Our target is a bacterial YCII-related domain-containing protein.

Its sequence: MARFIVLYRAPQEVAERFATATPEEAQAGMQLWTDWFARLGPALIDPGRPLGNARTVTRDGAMAAPTEVIGMTILQADTMDDALDMVRDHHHLQWADSCAITVLEEQPIPEVEAGMVS

The starting minibinder: MLKVLEVVGRNKKDGSETFLIVYRDDDGFYRLYVRRKSPKGEVEELFLIRMKDKRKIFDLARWFMMAIVDFGPDIWELLSDKEYKDNN

Folding the sequences together gives this model.
């Protein structure tokens, strides 16, 4: 079992459509998300959250950045191929042609055993 | 079912309200519903998801509400976020 960070990508123009959602559109969106989460069952580690208000920091300072990632989820699966199968038909991909999902596999952190003397 | 969380948003333009409500069942699972109350008082309710993990479903309810507020801050406002006593 490995953990995968799922990033929901949309350009700023597409993300701004959320600002004009009717209550009916918002409720339908919630149902699409929860239906997907229910299908994942135990594979759902963290349903995630919406993300926005991006900033980029370089050696030259901080600046506003275009919104490219608008949400995230953490899931577990045996392999990257299994994780990709979980998102292949995700409703986010139907929202606009420019929408995409990036999946990142958590890399192991070496275990550090304290050299302790009892 | 025991109500354990209620998060309420109000549409500033027409006064309708959206509720994200979590109930705990007798078997220790939690259910999340969305309820809409129209300006005229008509109520619609939709089951969203059932899960065992209280923290996850509370976080989900709150994040759905914040997504609504972020979708239309000129349209929506958070009205309340109330946790109820839960013996689980």
């Amino acid at each position: 079992m490995a953990r995968f960070i799922v990033l929901y990508r949309a350009p700023q123009e597409v993300a701004e459509r959320f600002a004009t959602a009717t209550p009916e559109e918002a409720q339908a969106g919630m149902q699409l998300w929860t239906d997907w989460f229910a299908r994942l069952g135990p594979a759902l580690i963290d349903p995630g959250r919406p993300l926005g208000n991006a900033r980029t920091v370089t050696r030259d300072g901080a600046m506003a950045a275009p919104t490219e990632v608008i949400g995230m989820t953490i899931l577990q699966a045996d392999t990257m191929d299994d994780a990709l199968d979980m998102v292949r038909d995700h409703h986010h991909l139907q929202w606009a042609d420019s929408c995409a999902i990036t999946v990142l596999e958590e890399q192991p952190i070496p275990e550090v055993e304290a050299g302790m003397v009892s | 079912m025991l109500k354990v969380l209620e998060v309420v948003g109000r549409n500033k333009k027409d006064g309708s309200e959206t509720f994200l409500i979590v109930y705990r069942d007798d078997d220790g699972f939690y259910r999340l519903y969305v309820r809409r109350k129209s300006p005229k008082g008509e109520v619609e309710e939709l089951f969203l998801i059932r899960m065992k993990d209280k923290r996850k479903i509370f976080d989900l309810a709150r994040w759905f509400m914040m997504a609504i507020v972020d979708f239309g801050p000129d349209i929506w406002e958070l009205l309340s976020d109330k946790e109820y006593k839960d013996n689980n």

Every structure and every change in binding described here was predicted by computation, and none was observed experimentally.

The first round was D59Q, in the binder's first helix, where the aspartate had no steady contact with the target. Judged against the starting design, the variant's predicted hold was firmer. The glutamine hydrogen-bonded to the target's D46 and G48 backbone and rested against its P47. A neutral amide probably suited the acidic D46 better than another negative charge did. This variant became the parent sequence, the one on which further swaps were made.

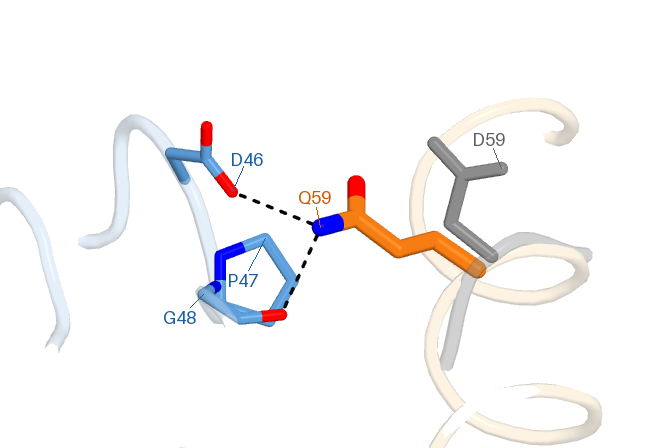
D59Q beside target D46, P47 and G48, with the old side chain in gray, the new one in orange and target residues in blue. Here and below, any dashes link polar atoms that lie close in one sampled model; the description keeps to bonds found in a majority of the models.

Round two was L48Q, on the binder's fourth strand. The leucine lay against the target's helical residues M30, Q31 and T34, with backbone hydrogen bonds to the latter two. The swap seemed to hurt predicted binding badly. The binder could no longer be placed reliably, which suggested that this patch needed a nonpolar partner.

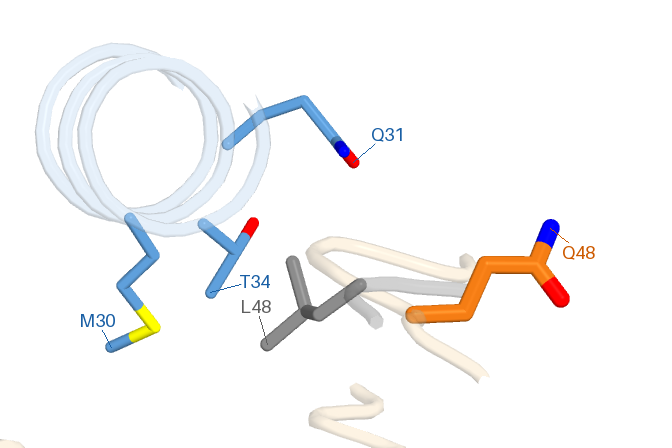
L48Q laid onto the parent sequence's pose, with target M30, Q31 and T34.

Next came I49S/K56L. On the fourth strand, I49 had touched target T34, F37 and A38, while K56, in the helix, had met target I45 and P47 and hydrogen-bonded to the L44 backbone. The modeled complex suggested that the pair loosened binding. Serine kept only T34, and leucine touched L44 and P47 without the hydrogen bond. The binder's Q59 also lost its bond to target G48, though its F71 reached target I70. Lost packing, lost bonds or both could have been responsible.

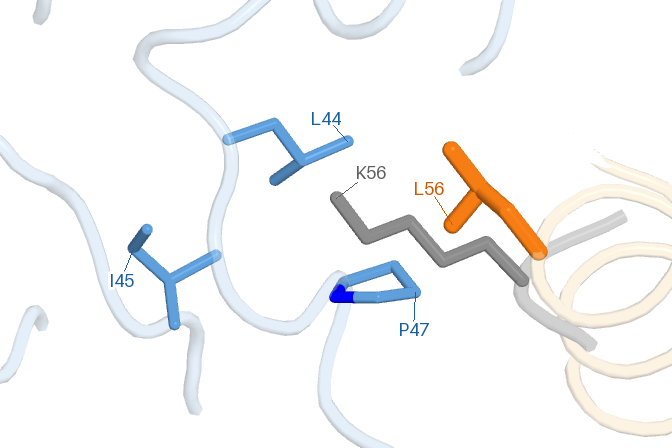
K56L with target L44, I45 and P47.

Round four combined R36K/K56F/L60Y. On the third strand, R36 had touched target P23, with a salt bridge to E24 and a hydrogen bond to Q27. In the helix, K56 had held the target's L44 backbone and L60 had leaned on its F37 and P47. Once these swaps were introduced, the predicted interaction weakened sharply. No dependable arrangement emerged, and no single swap could be blamed.

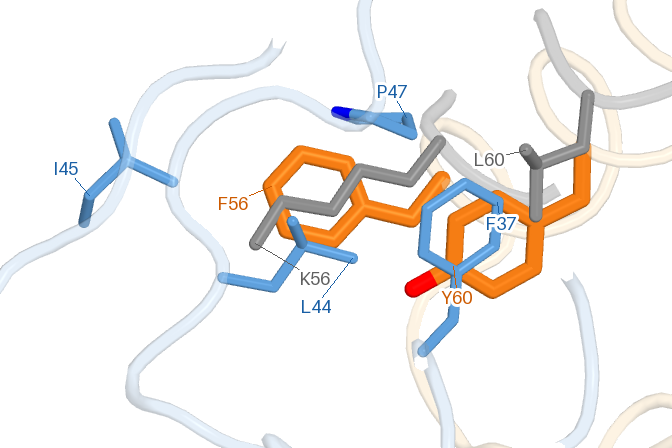
L60Y and K56F with target F37, L44, I45 and P47.

Round five, L48D, returned to the leucine facing target M30, Q31 and T34. With aspartate in place, the modeled binder appeared to fall far short of the parent sequence, and its position was uncertain. Burying a charge against methionine was probably costly, echoing the result with glutamine.

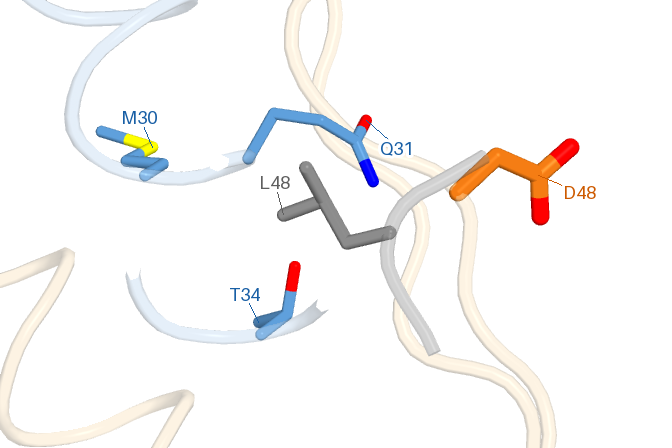
L48D superimposed on the parent sequence's pose, beside target M30, Q31 and T34.

Then came V34A/L60E/I68L. The binder's V34, on the third strand, had contacted target Q27 and M30. In the helix, L60 had met target F37 and P47, and I68 had only grazed M30. Judged against the parent sequence, the computed hold was far looser, with no trustworthy placement. A charge facing phenylalanine and proline was a plausible cause, though the other swaps may have contributed.

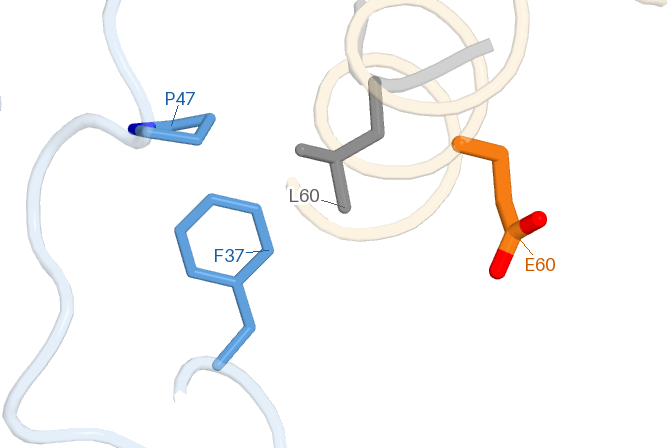
L60E with target F37 and P47.

Round seven made L60F alone, at that same contact with target F37 and P47. The swap seemed to do great harm to predicted binding, leaving no clear bound arrangement. Phenylalanine is also nonpolar, so the likely problem was fit: a broad, rigid ring where a smaller branched chain had been.

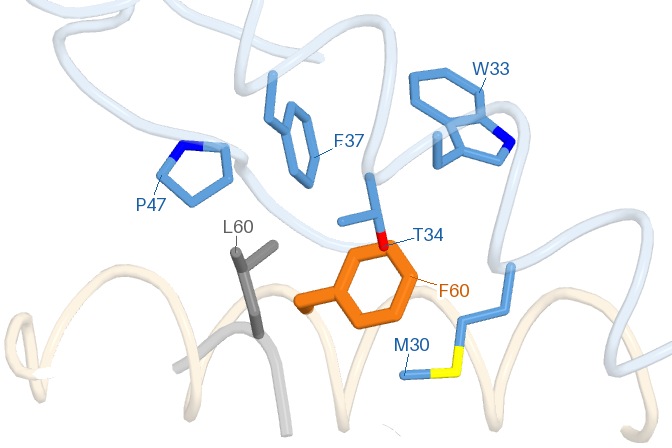
L60F among target M30, W33, T34, F37 and P47.

Round eight was L48F/F71Q. The leucine had covered target M30, Q31 and T34, and F71, in the binder's helix, had touched target P50. The modeling suggested that the pair greatly loosened binding, and it yielded no reliable complex. Crowding at position 48 or loss of the ring at 71 might have explained it.

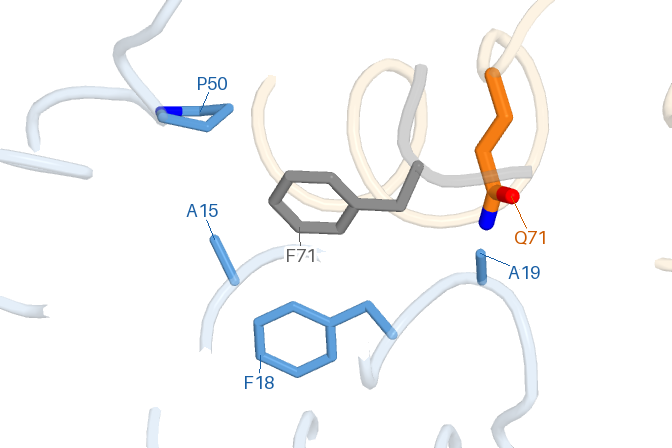
F71Q laid onto the parent sequence's pose, near target A15, F18, A19 and P50.

In round nine, W63D replaced a helix tryptophan that had rested on target W33, R49 and P50. Once it was introduced, the computed interaction weakened drastically, and the binder had no well-defined position. One might have expected aspartate to pair with R49, but a charge beside the two nonpolar rings may have cost more.

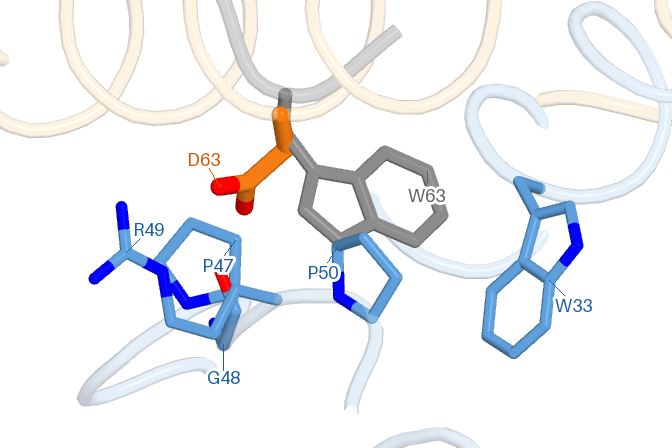
W63D overlaid on the parent sequence's pose, with target W33, R49 and P50.

Round ten was R36L/W63G, replacing the arginine that had engaged target P23, E24 and Q27, along with the tryptophan on target W33, R49 and P50. With both in place, the modeled binder appeared to outbind the parent sequence by a wide margin. Leucine kept only P23, glycine just brushed P50, and the binder's M66 reached R49. These sparser contacts did not explain the gain. Perhaps shedding bulk let the surfaces settle together, but neither swap was tested alone. Evidently the tryptophan was dispensable here, which pointed to aspartate as the previous round's problem. Both swaps were carried forward.

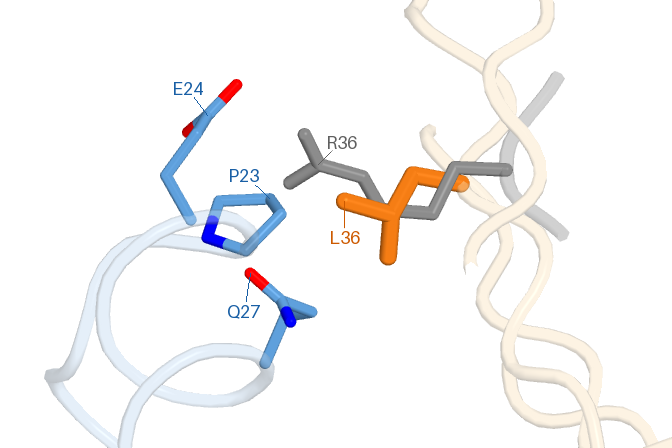
R36L with target P23, E24 and Q27.

On that new parent sequence came L36P/K56F/A67W. L36 had touched target P23, K56 had bonded to the target's L44 backbone, and A67, in the helix, had met target P50. The variant's predicted hold was far looser. Proline scarcely reached P23, phenylalanine gave up the hydrogen bond, and tryptophan added target F18. The binder's I49 also lost target F37. Proline, lacking a backbone hydrogen-bond donor, may have disturbed the strand, though any of the three could have mattered.

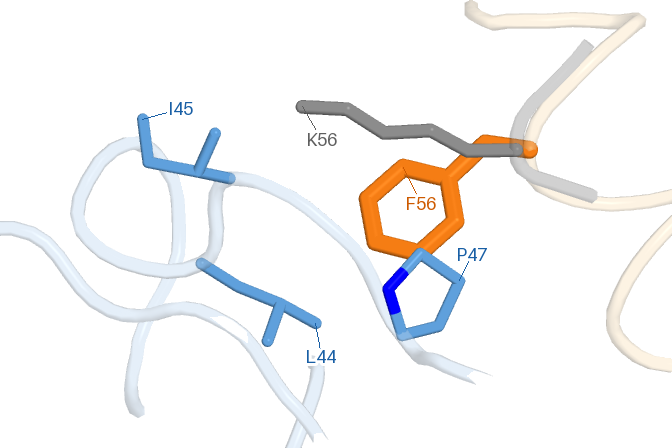
K56F with target L44, I45 and P47.

Round twelve was I49L/I75F. I49 had spanned target T34, F37 and A38, and I75, in a binder loop, had touched target A19. The change seemed to hurt computed binding. Leucine missed F37, and phenylalanine met target T20 instead of A19. As with serine earlier, losing F37 may have counted, hinting that isoleucine's particular shape was useful.

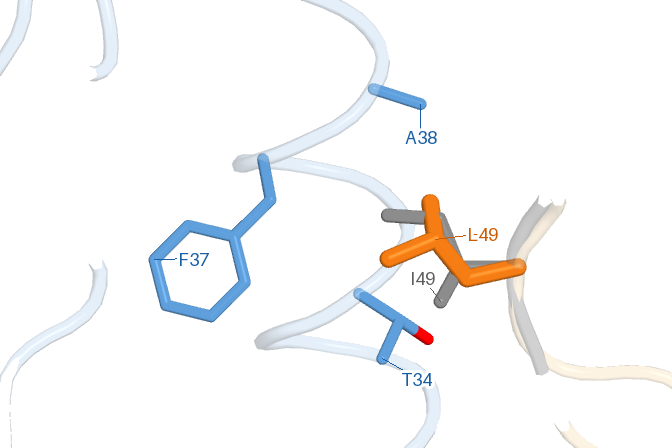
I49L with target T34, F37 and A38.

Round thirteen, I75M, changed only that loop contact with target A19. The modeled complex suggested that binding was about the same. Methionine also shifted to target T20, and the binder's M66 left target R49. The loop apparently tolerated the trade, but the parent sequence kept its isoleucine.

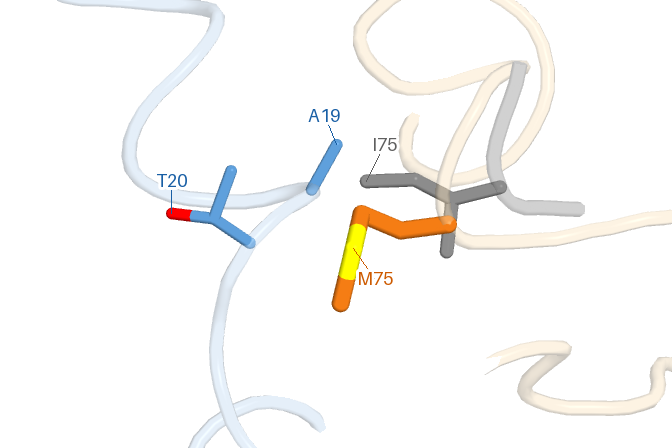
I75M with target A19 and T20.

Next was L46Y, on the fourth strand, where leucine had lain against target Q27. Once it was introduced, the predicted interaction persisted essentially unaltered. Tyrosine touched the same glutamine, while the binder's M66 again lost target R49. The ring and hydroxyl seemed to find nothing extra, and the swap was not adopted in this round.

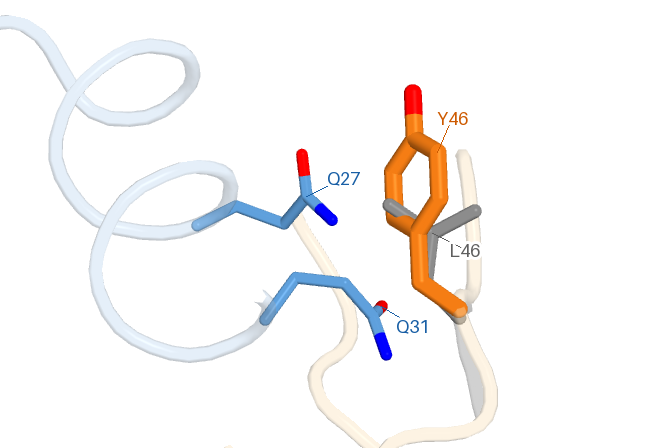
L46Y with target Q27 and Q31.

Round fifteen was K56F/A67H, replacing the lysine bonded to the target's L44 backbone and the alanine on its P50. With these in place, the modeled binder appeared to underperform the parent sequence. Phenylalanine lay along target I45, D46 and P47, and histidine touched target F18 and P50. The added packing perhaps failed to repay the lost hydrogen bond, although the larger residue at 67 could also have hurt.

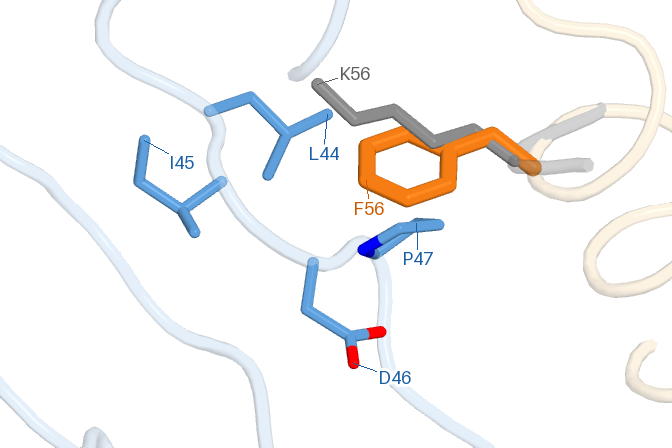
K56F alongside target L44, I45, D46 and P47.

Round sixteen brought L46M/F64H/F71Y. L46 had touched target Q27, the helix residue F64 had sat on target M30, W33 and T34, and F71 had by now moved to target A15. Judged against the parent sequence, the computed hold was looser. Methionine kept Q27, histidine lost W33, and tyrosine met target F18 and hydrogen-bonded to the target's L51 backbone. A more polar ring at 64, facing a largely nonpolar patch, may have outweighed that new bond.

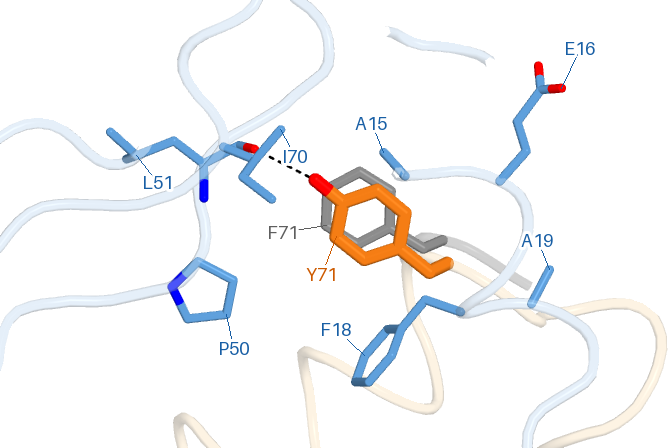
F71Y with target A15, F18, P50 and L51.

Then came L46Y/G63A, at the leucine on target Q27 and the glycine that skimmed target P50. The change seemed to do almost nothing to predicted binding. Tyrosine kept Q27, and alanine picked up target R49 as the binder's M66 let it go, plausibly an even exchange. Position 63 apparently had room for a methyl group, but the parent sequence stayed as it was.

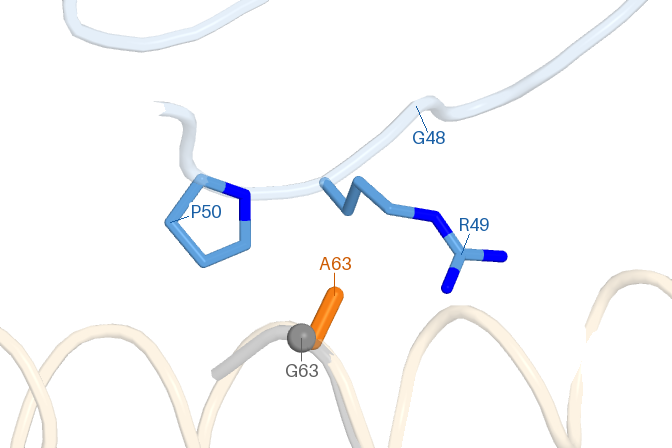
G63A with target G48, R49 and P50.

Round eighteen was V34L/L46Y/L60I. In the parent sequence, V34 had touched target Q27 and M30, L46 had touched Q27, and L60 had met only target F37. The modeled complex suggested that the trio tightened binding. Positions 34 and 46 kept their partners, while isoleucine reached both F37 and P47. The binder's Q59, A67 and F71 also gained target P47, F18 and Q12, respectively. Since L46Y alone had been neutral, a closer fit at 34, 60 or both was the likeliest reason. All three were kept.

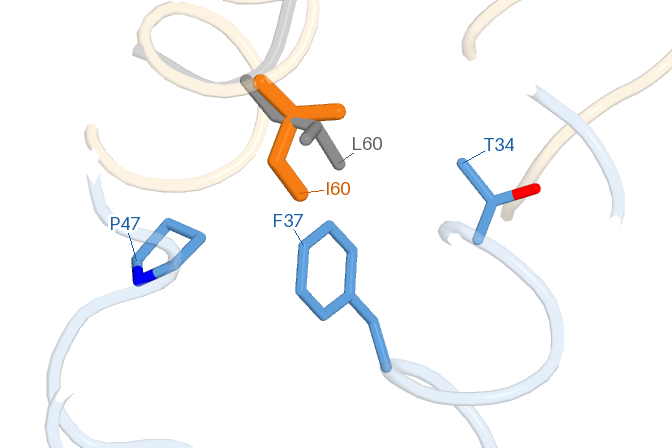
L60I with target T34, F37 and P47.

That made V34L/R36L/L46Y/D59Q/L60I/W63G the best design overall, with a confidently modeled interface and far better predicted binding than the start.

Its sequence: MLKVLEVVGRNKKDGSETFLIVYRDDDGFYRLYLRLKSPKGEVEEYFLIRMKDKRKIFQIARGFMMAIVDFGPDIWELLSDKEYKDNN

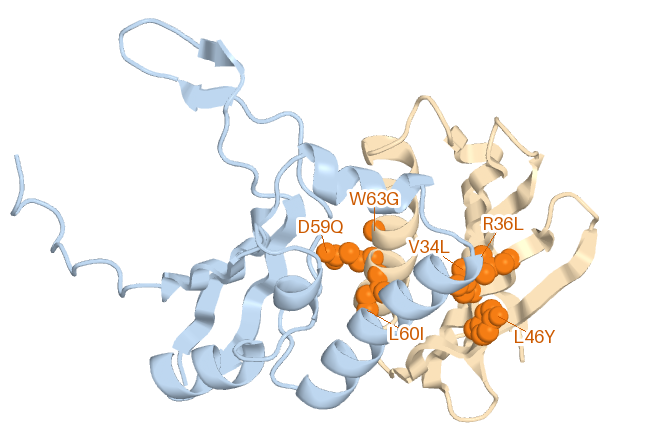
The whole final complex, with the target in pale blue, the binder in pale orange and side chains that differ from the start as orange spheres.

So what did this target want from a binder? The predictions favored closely fitted nonpolar side chains against the target helix running from Q27 to A38. On the binder, that meant leucine at 34 and 48, isoleucine at 49, a branched aliphatic residue at 60 and phenylalanine at 64. Along the target's loop from L44 to G48, they favored hydrogen-bond donors: glutamine at binder position 59 and probably lysine at 56, though that lysine was never changed alone. The binder's A67 and F71 covered the region around target F18. Leucine at 36 was favored together with a very small residue at 63, while positions 46 and 75 allowed some variety.

The predictions argued against polar or acidic residues at binder position 48, an aromatic ring at 60 and aspartate at 63. Less certainly, because they came with other swaps, they also disfavored glutamate at 60, proline at 36, histidine at 64 and bulky rings at 67. Throughout, matching the target's shape and polarity appeared to matter more than simply adding contacts.